Researcher: The target is an SCP2 domain-containing protein from Actinomycetota.

Target sequence: MMSVQYRVVFKKNDEAIEGPDDADVVIRIDAKNATMNPTTAFMAGKLKAEGNTRSLFEALWSGEAEKVISQLASRP

Starting nanobody sequence: EVQLVESGGGLVQPGRSLTLSCAASGFTISDYAMGWYRQAPGKQRELVAAIYVDLAYYADSVKGRFTISRDNAKNSIYLQMNSLRPEDTALYYCAAAELVLQYLYWGQGTQVTVSS

Backbone model:
Amino acid sequence: MMSVQYRVVFKKNDEAIEGPDDADVVIRIDAKNATMNPTTAFMAGKLKAEGNTRSLFEALWSGEAEKVISQLASRP
Amino acid sequence: EVQLVESGGGLVQPGRSLTLSCAASGFTISDYAMGWYRQAPGKQRELVAAIYVDLAYYADSVKGRFTISRDNAKNSIYLQMNSLRPEDTALYYCAAAELVLQYLYWGQGTQVTVSS
Repeated sequence: MMSVQYRVVFKKNDEAIEGPDDADVVIRIDAKNATMNPTTAFMAGKLKAEGNTRSLFEALWSGEAEKVISQLASRP
Repeated sequence: EVQLVESGGGLVQPGRSLTLSCAASGFTISDYAMGWYRQAPGKQRELVAAIYVDLAYYADSVKGRFTISRDNAKNSIYLQMNSLRPEDTALYYCAAAELVLQYLYWGQGTQVTVSS
């Protein structure tokens, strides 16, 4: 089973997180970049990924990454 | 030396088909995410289709009409473009994403013009 953890970073030690800690890939992006297309953000070095590359592209190309990152960046 | 060389562009009538090819040298495409982008005059470059291993992506505007494929033995990718429309007119670029450094290599482009 392939799983993804998303982290949207607002400032040092202030992250909104979705997904398991033992995910196949961890995707991290600063909140200021959260409205970028995630594939574009990855290519520009603004979205970082650690772990399984196939899981990364499944998340990017399914539209999941865009939805989850947007939700995390919209925290109250 | 990394190179991407596109070919197969041309002038075609609406409703016809065209196949684009991209030959890569200086690296092995099986280790990369490969894709086709296009840029029409006055518009931003957009991702049209991409392939990584067995995963493929298509922009909504081309789904069902375009097919990306890969031949690892020839170190090449292809874009089969069916049912072409005038709005498909653009300069088409082959691209390769180096995944560790998150760097994107570009070809020089091949022009596709769909017109009566």

Modeller: All the structures and outcomes here are predictions from a model, and none has been checked by experiment.

Researcher: Numbering each chain sequentially, what does Asp54Gln in the binder's CDR2 do?

Modeller: It makes binding less likely, by the model. Asp54 forms a salt bridge with target Arg54, whereas the mutant cannot be placed reliably on the target. Glutamine is neutral, so the lost charge pairing is a plausible cause. The starting sequence remains the template, the design on which substitutions are made.

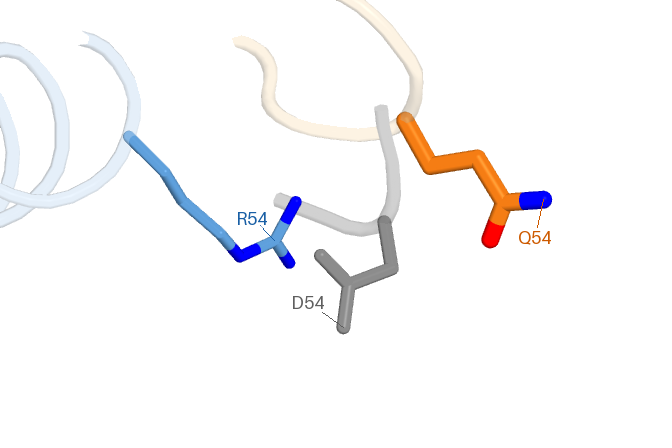
Asp54Gln beside target Arg54, with the old side chain gray, the new one orange and the target in blue. These views use one predicted model apiece and draw its polar contacts as dashes; the text goes by what most predictions agree on, which may be fewer bonds.

Researcher: What about Leu99Tyr in CDR3?

Modeller: The model finds this mutant about as likely to bind as the template. Leucine lies against target Phe42 and Phe57. Tyrosine keeps Phe42, trades Phe57 for the target's Ala49, Thr53 and Leu56, and hydrogen-bonds to the backbone of its Gly51. The gains and losses may cancel, and leucine stays.

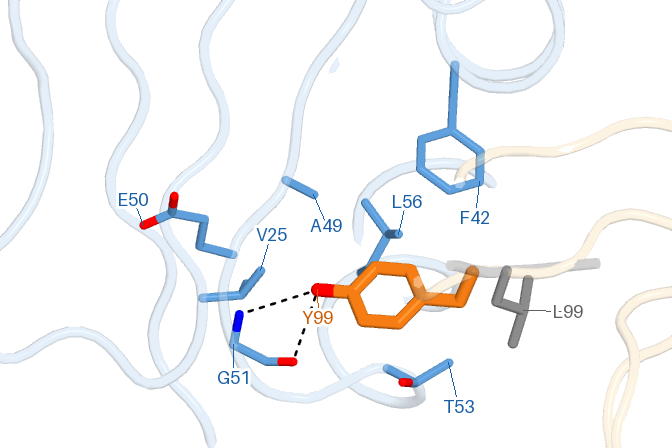
Leu99Tyr among target residues including Phe42, Ala49, Gly51, Thr53 and Leu56.

Researcher: And Ile51Val in CDR2?

Modeller: This mutant is more likely to bind, by the model, and becomes the template. Either side chain only grazes target Trp61, so the local contacts do not explain the gain. Elsewhere, binder Gln102 picks up a contact with target Gly45.

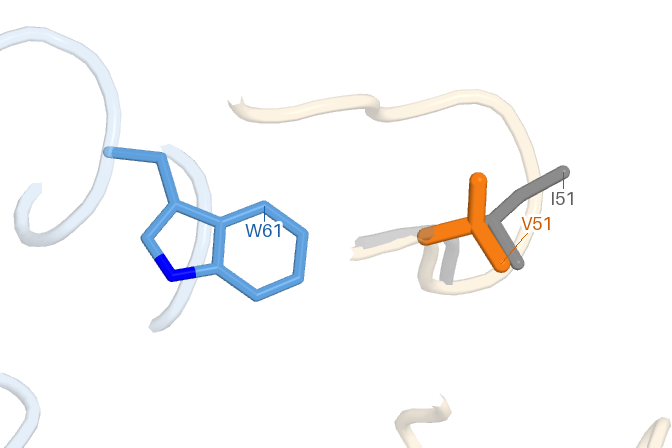
Ile51Val shown with target Trp61.

Researcher: With Val51 in place, how does Gln102Ile in CDR3 fare?

Modeller: Binding is predicted to be far less likely. On the target, glutamine hydrogen-bonds to Lys48 and to the backbone of Phe42 and Leu47, and rests against Phe42 and Gly45. Isoleucine has no side-chain amide for such bonds and holds no lasting contact. New contacts from binder Tyr37 and Leu99 apparently cannot compensate.

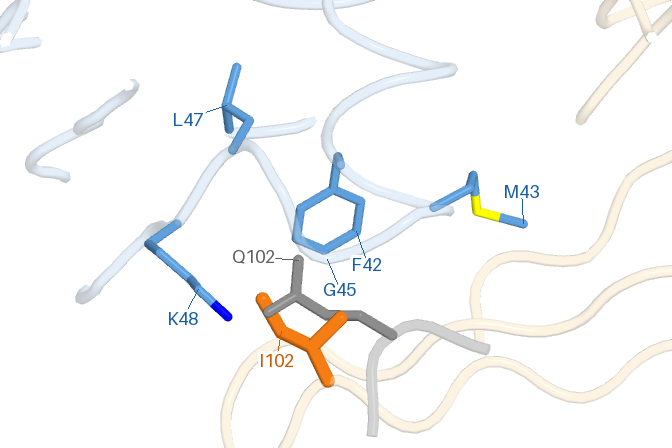
Gln102Ile with target Phe42, Met43, Gly45, Leu47 and Lys48.

Researcher: What does Asp54Gln do on this template?

Modeller: Here it leaves the nanobody much less likely to bind, by the model. The salt bridge to target Arg54 dwindles to a glancing contact. Binder Tyr52 also loses that arginine, and binder Gln102 loses target Gly45. On both templates, a neutral amide seems a poor stand-in for the negative charge.

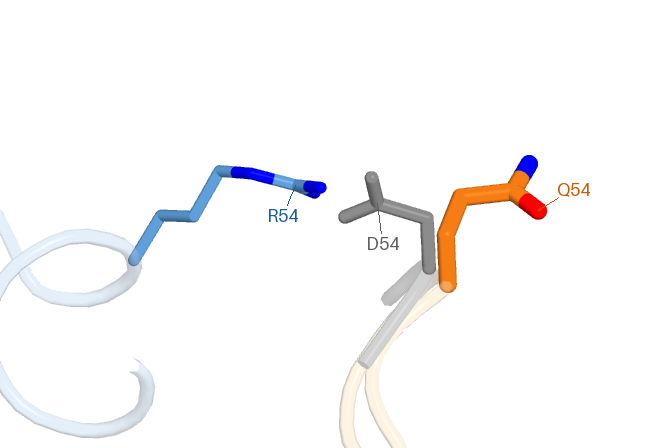
Asp54Gln on the Val51 template, beside target Arg54.

Researcher: How about Leu55Glu in CDR2?

Modeller: The model makes this mutant far less likely to bind. Leucine sits along a target helix, against Arg54, Phe57, Glu58 and Trp61, while the mutant has no dependable predicted arrangement. A carboxylate probably suits the aromatic rings poorly and may be repelled by target Glu58.

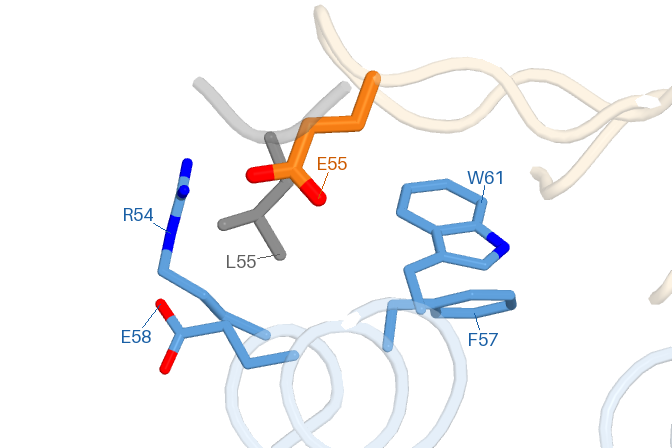
Leu55Glu with target Arg54, Phe57, Glu58 and Trp61.

Researcher: What happens with Gln102Lys?

Modeller: It is less likely to bind, according to the model. Lysine touches target Phe42 and Met43 but makes none of glutamine's hydrogen bonds. An amide can both donate and accept them, whereas lysine's charged tip only donates, which may matter against this stretch of backbone.

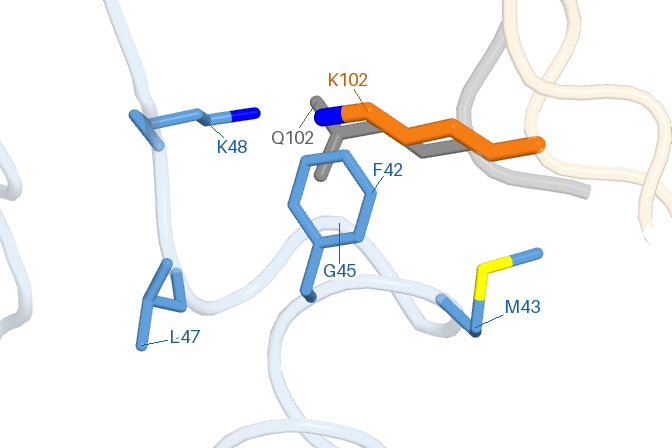
Gln102Lys with target Phe42, Met43, Gly45, Leu47 and Lys48.

Researcher: And Tyr57Ile in CDR2?

Modeller: The predicted likelihood of binding drops sharply. Tyrosine lies against target Trp61, and with isoleucine the model cannot settle on a complex. A short, branched side chain may be unable to replace the broad face that an aromatic ring offers tryptophan.

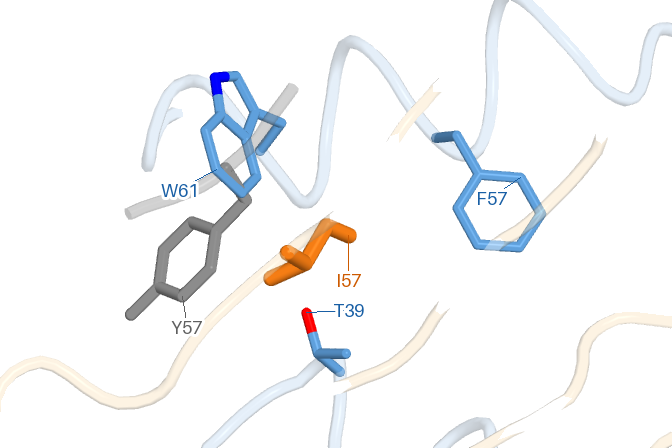
Tyr57Ile with target Thr39, Phe57 and Trp61.

Researcher: What does Leu55Met do?

Modeller: By the model, it makes binding less likely. Methionine keeps leucine's contacts with target Arg54, Glu58 and Trp61 but loses target Phe57. Both side chains are hydrophobic, so leucine's branched shape seems to matter as well.

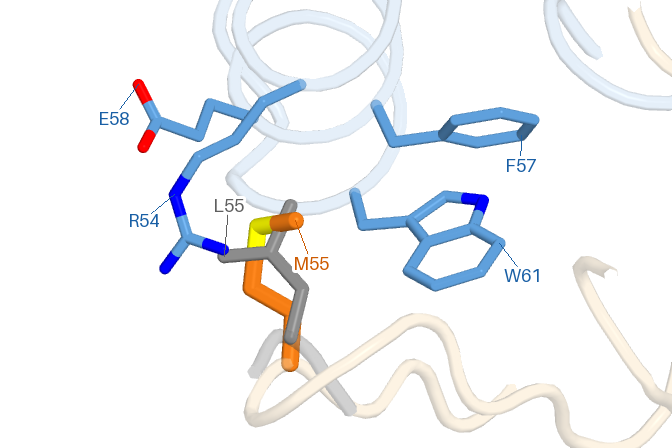
Leu55Met with target Arg54, Phe57, Glu58 and Trp61.

Researcher: How does Gln102Tyr compare with the template?

Modeller: It comes out less likely to bind in the model. Tyrosine leans on target Lys48 and hydrogen-bonds to the backbone of target Ala49, giving up glutamine's bonds, including those to target Phe42 and Leu47. A backbone bond at a different spot does not appear to be an equal exchange.

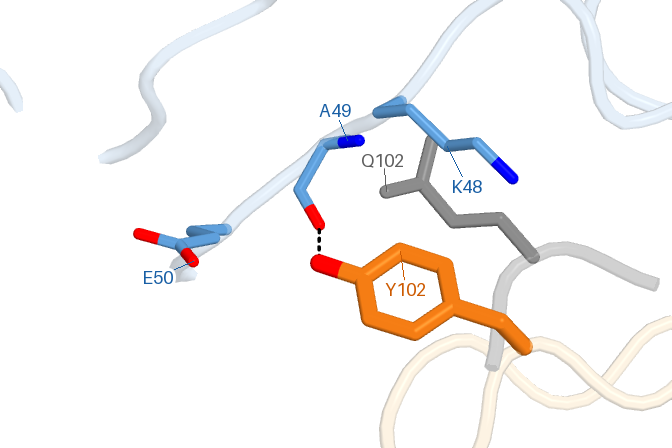
Gln102Tyr with target Lys48, Ala49 and Glu50, the old binder overlaid on the new pose.

Researcher: What about Leu55Lys?

Modeller: This mutant is predicted to be far less likely to bind. Where leucine covers target Phe57 and Trp61, lysine leaves no trustworthy complex to inspect. Since glutamate fares similarly, this patch probably disfavors a charge of either sign.

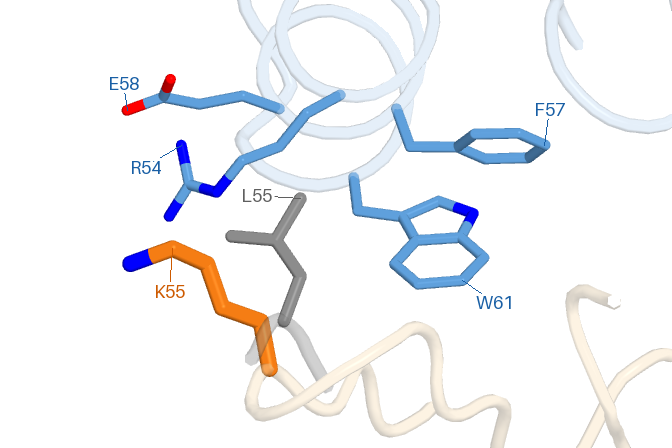
Leu55Lys overlaid on the template's pose, with target Arg54, Phe57, Glu58 and Trp61.

Researcher: And Tyr57Met?

Modeller: Binding becomes less likely, by the model. Methionine still reaches target Trp61, and binder Tyr37 and Leu99 even gain contacts, so the contacts alone do not explain the drop. Taken with isoleucine, it suggests that a flexible chain replaces the ring only in part.

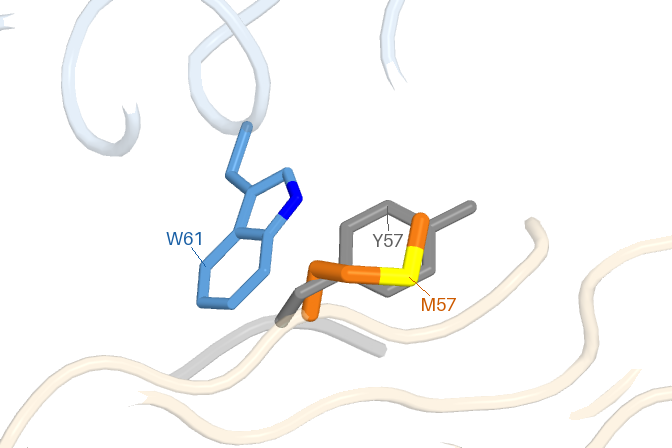
Tyr57Met beside target Trp61.

Researcher: What happens with Ala33Val in CDR1?

Modeller: The model rates it more likely to bind, and it joins Val51 in the template. Alanine touches target Phe57, and valine also reaches target Met43, plausibly filling spare hydrophobic space. Binder Tyr37 gains a hydrogen bond to target Thr40, and binder Leu99 meets target Phe42, though binder Tyr52 loses target Arg54.

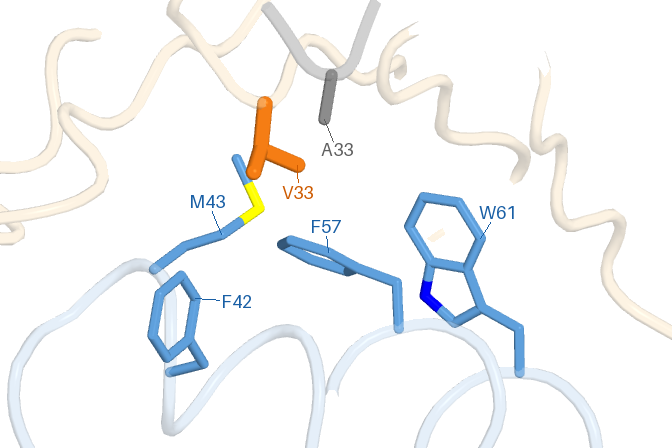
Ala33Val with target Phe42, Met43, Phe57 and Trp61.

Researcher: On that template, what does Gln102Phe do?

Modeller: It makes binding much less likely in the model. The ring touches target Phe42 but cannot form glutamine's hydrogen bonds to the backbone, and the contact with target Gly45 goes. Binder Val33 also loses target Met43, and binder Leu104 loses target Ala44, suggesting that the disturbance spreads.

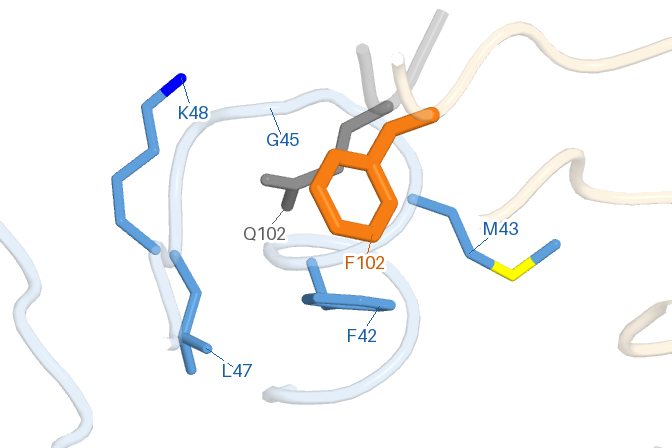
Gln102Phe with target Phe42, Met43, Gly45, Leu47 and Lys48.

Researcher: How about Val53Asp in CDR2?

Modeller: Binding is more likely, by the model, so Asp53 is carried into the template. Valine has no persistent target contact, while aspartate forms a salt bridge with target Arg54, alongside binder Asp54. The added charge pairing probably accounts for the gain, although binder Val33 also picks up target Phe42.

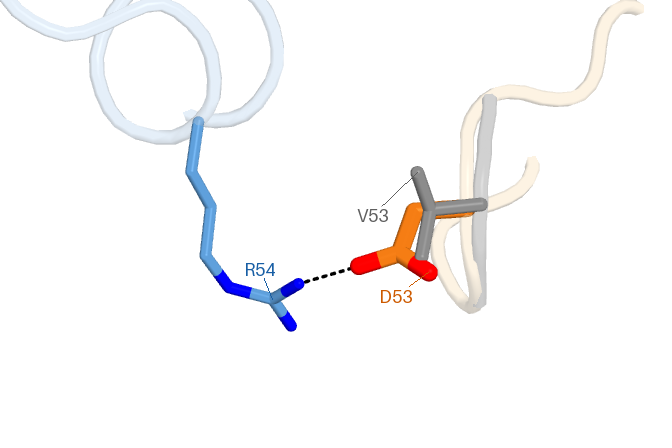
Val53Asp beside target Arg54.

Researcher: And Tyr52Ala, next to it?

Modeller: The modelled chance of binding falls steeply. Tyrosine spans target Thr53, Phe57 and Trp61. Alanine still touches the aromatic residues but loses the threonine, and its methyl group presumably covers much less of this helix.

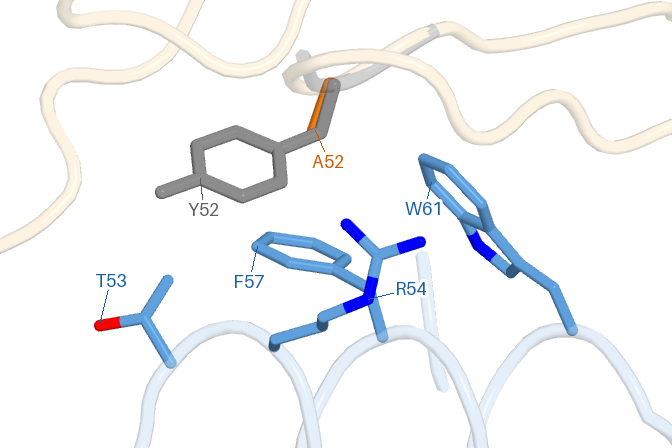
Tyr52Ala with target Thr53, Arg54, Phe57 and Trp61.

Researcher: How does Gln102Tyr fare with Val33 and Asp53 present?

Modeller: It is far less likely to bind than this template, by the model. Tyrosine keeps target Phe42 and Gly45 and adds target Lys48, but again bonds to the target backbone at Ala49 instead of Phe42 and Leu47. Binder Val33, Leu99 and Leu104 also lose some contact, perhaps because the bulky ring shifts the fit.

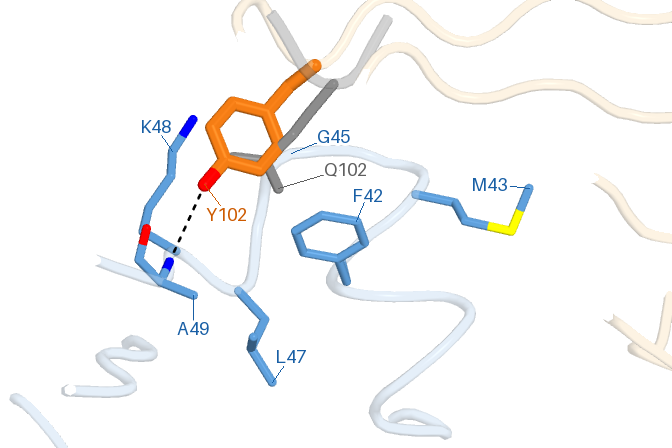
Gln102Tyr with target Phe42, Met43, Gly45, Leu47, Lys48 and Ala49.

Researcher: What about Val33Lys?

Modeller: The model finds binding far less likely. In this template valine nestles among target Phe42, Met43, Phe57 and Trp61, and the mutant yields no reliable placement. A long, charged side chain is probably hard to bury in such hydrophobic surroundings.

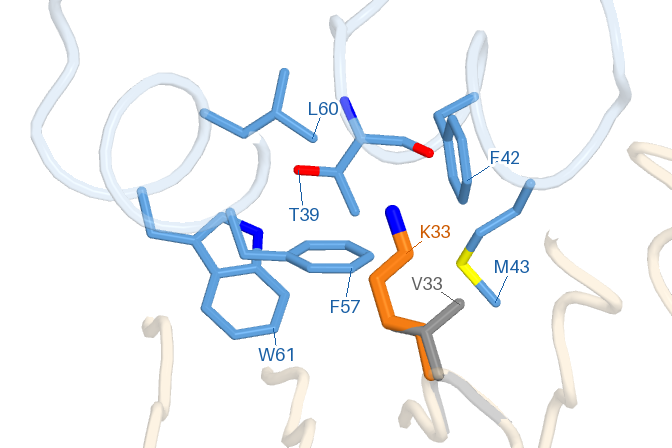
Val33Lys overlaid on the template's pose, with target Thr39, Phe42, Met43, Phe57, Leu60 and Trp61.

Researcher: What does Gln102Val do?

Modeller: This mutant is much less likely to bind, by the model. Glutamine's bonds to the target backbone vanish, and valine makes no stable contact in their place. Binder Val33 loses target Phe42 and Met43, and binder Tyr37 loses its hydrogen bond to target Thr40. Glutamine may therefore help hold this side of the interface in position.

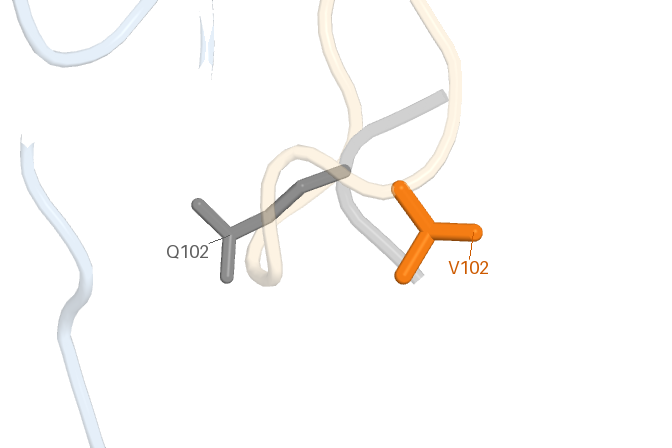
Gln102Val with the old binder overlaid on the new pose and no target residue near enough to draw.

Researcher: Which design ranks highest overall?

Modeller: The one carrying Ala33Val, Ile51Val and Val53Asp. By the model, it is far more likely to bind than the starting nanobody, and its interface is predicted with confidence.

Its sequence: EVQLVESGGGLVQPGRSLTLSCAASGFTISDYVMGWYRQAPGKQRELVAAVYDDLAYYADSVKGRFTISRDNAKNSIYLQMNSLRPEDTALYYCAAAELVLQYLYWGQGTQVTVSS

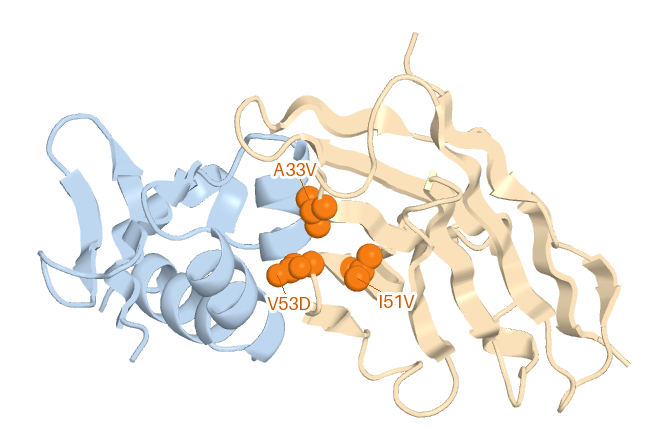
The whole final complex, with the target pale blue, the binder pale orange and the side chains changed by Ala33Val, Ile51Val and Val53Asp as orange spheres.

Researcher: What does this target want from a binder?

Modeller: The predictions favor close-fitting hydrophobic cover for the target's helical residues Phe42, Met43, Phe57 and Trp61. On the binder, that means a compact valine at 33, leucine at 55 and aromatic tyrosines at 52 and 57, supported by Ala50, Ala97, Leu99 and Leu104. Position 99 tolerates tyrosine in the starting design, and valine is preferred to isoleucine at 51 for no clear structural reason.

Around that patch, they favor specific polar partners. Binder Asp53 and Asp54 pair with target Arg54, and binder Gln102 hydrogen-bonds to the backbone of target Phe42 and Leu47, which none of its tested replacements does. From the binder's framework, Tyr37 adds a hydrogen bond to target Thr40, though no mutant probes its importance.

In the binder, the predictions argue against lysine at 33, either charge at 55, neutralizing Asp54, removing the rings at 52 or 57, and exchanging Gln102 for an aliphatic, aromatic or positively charged side chain.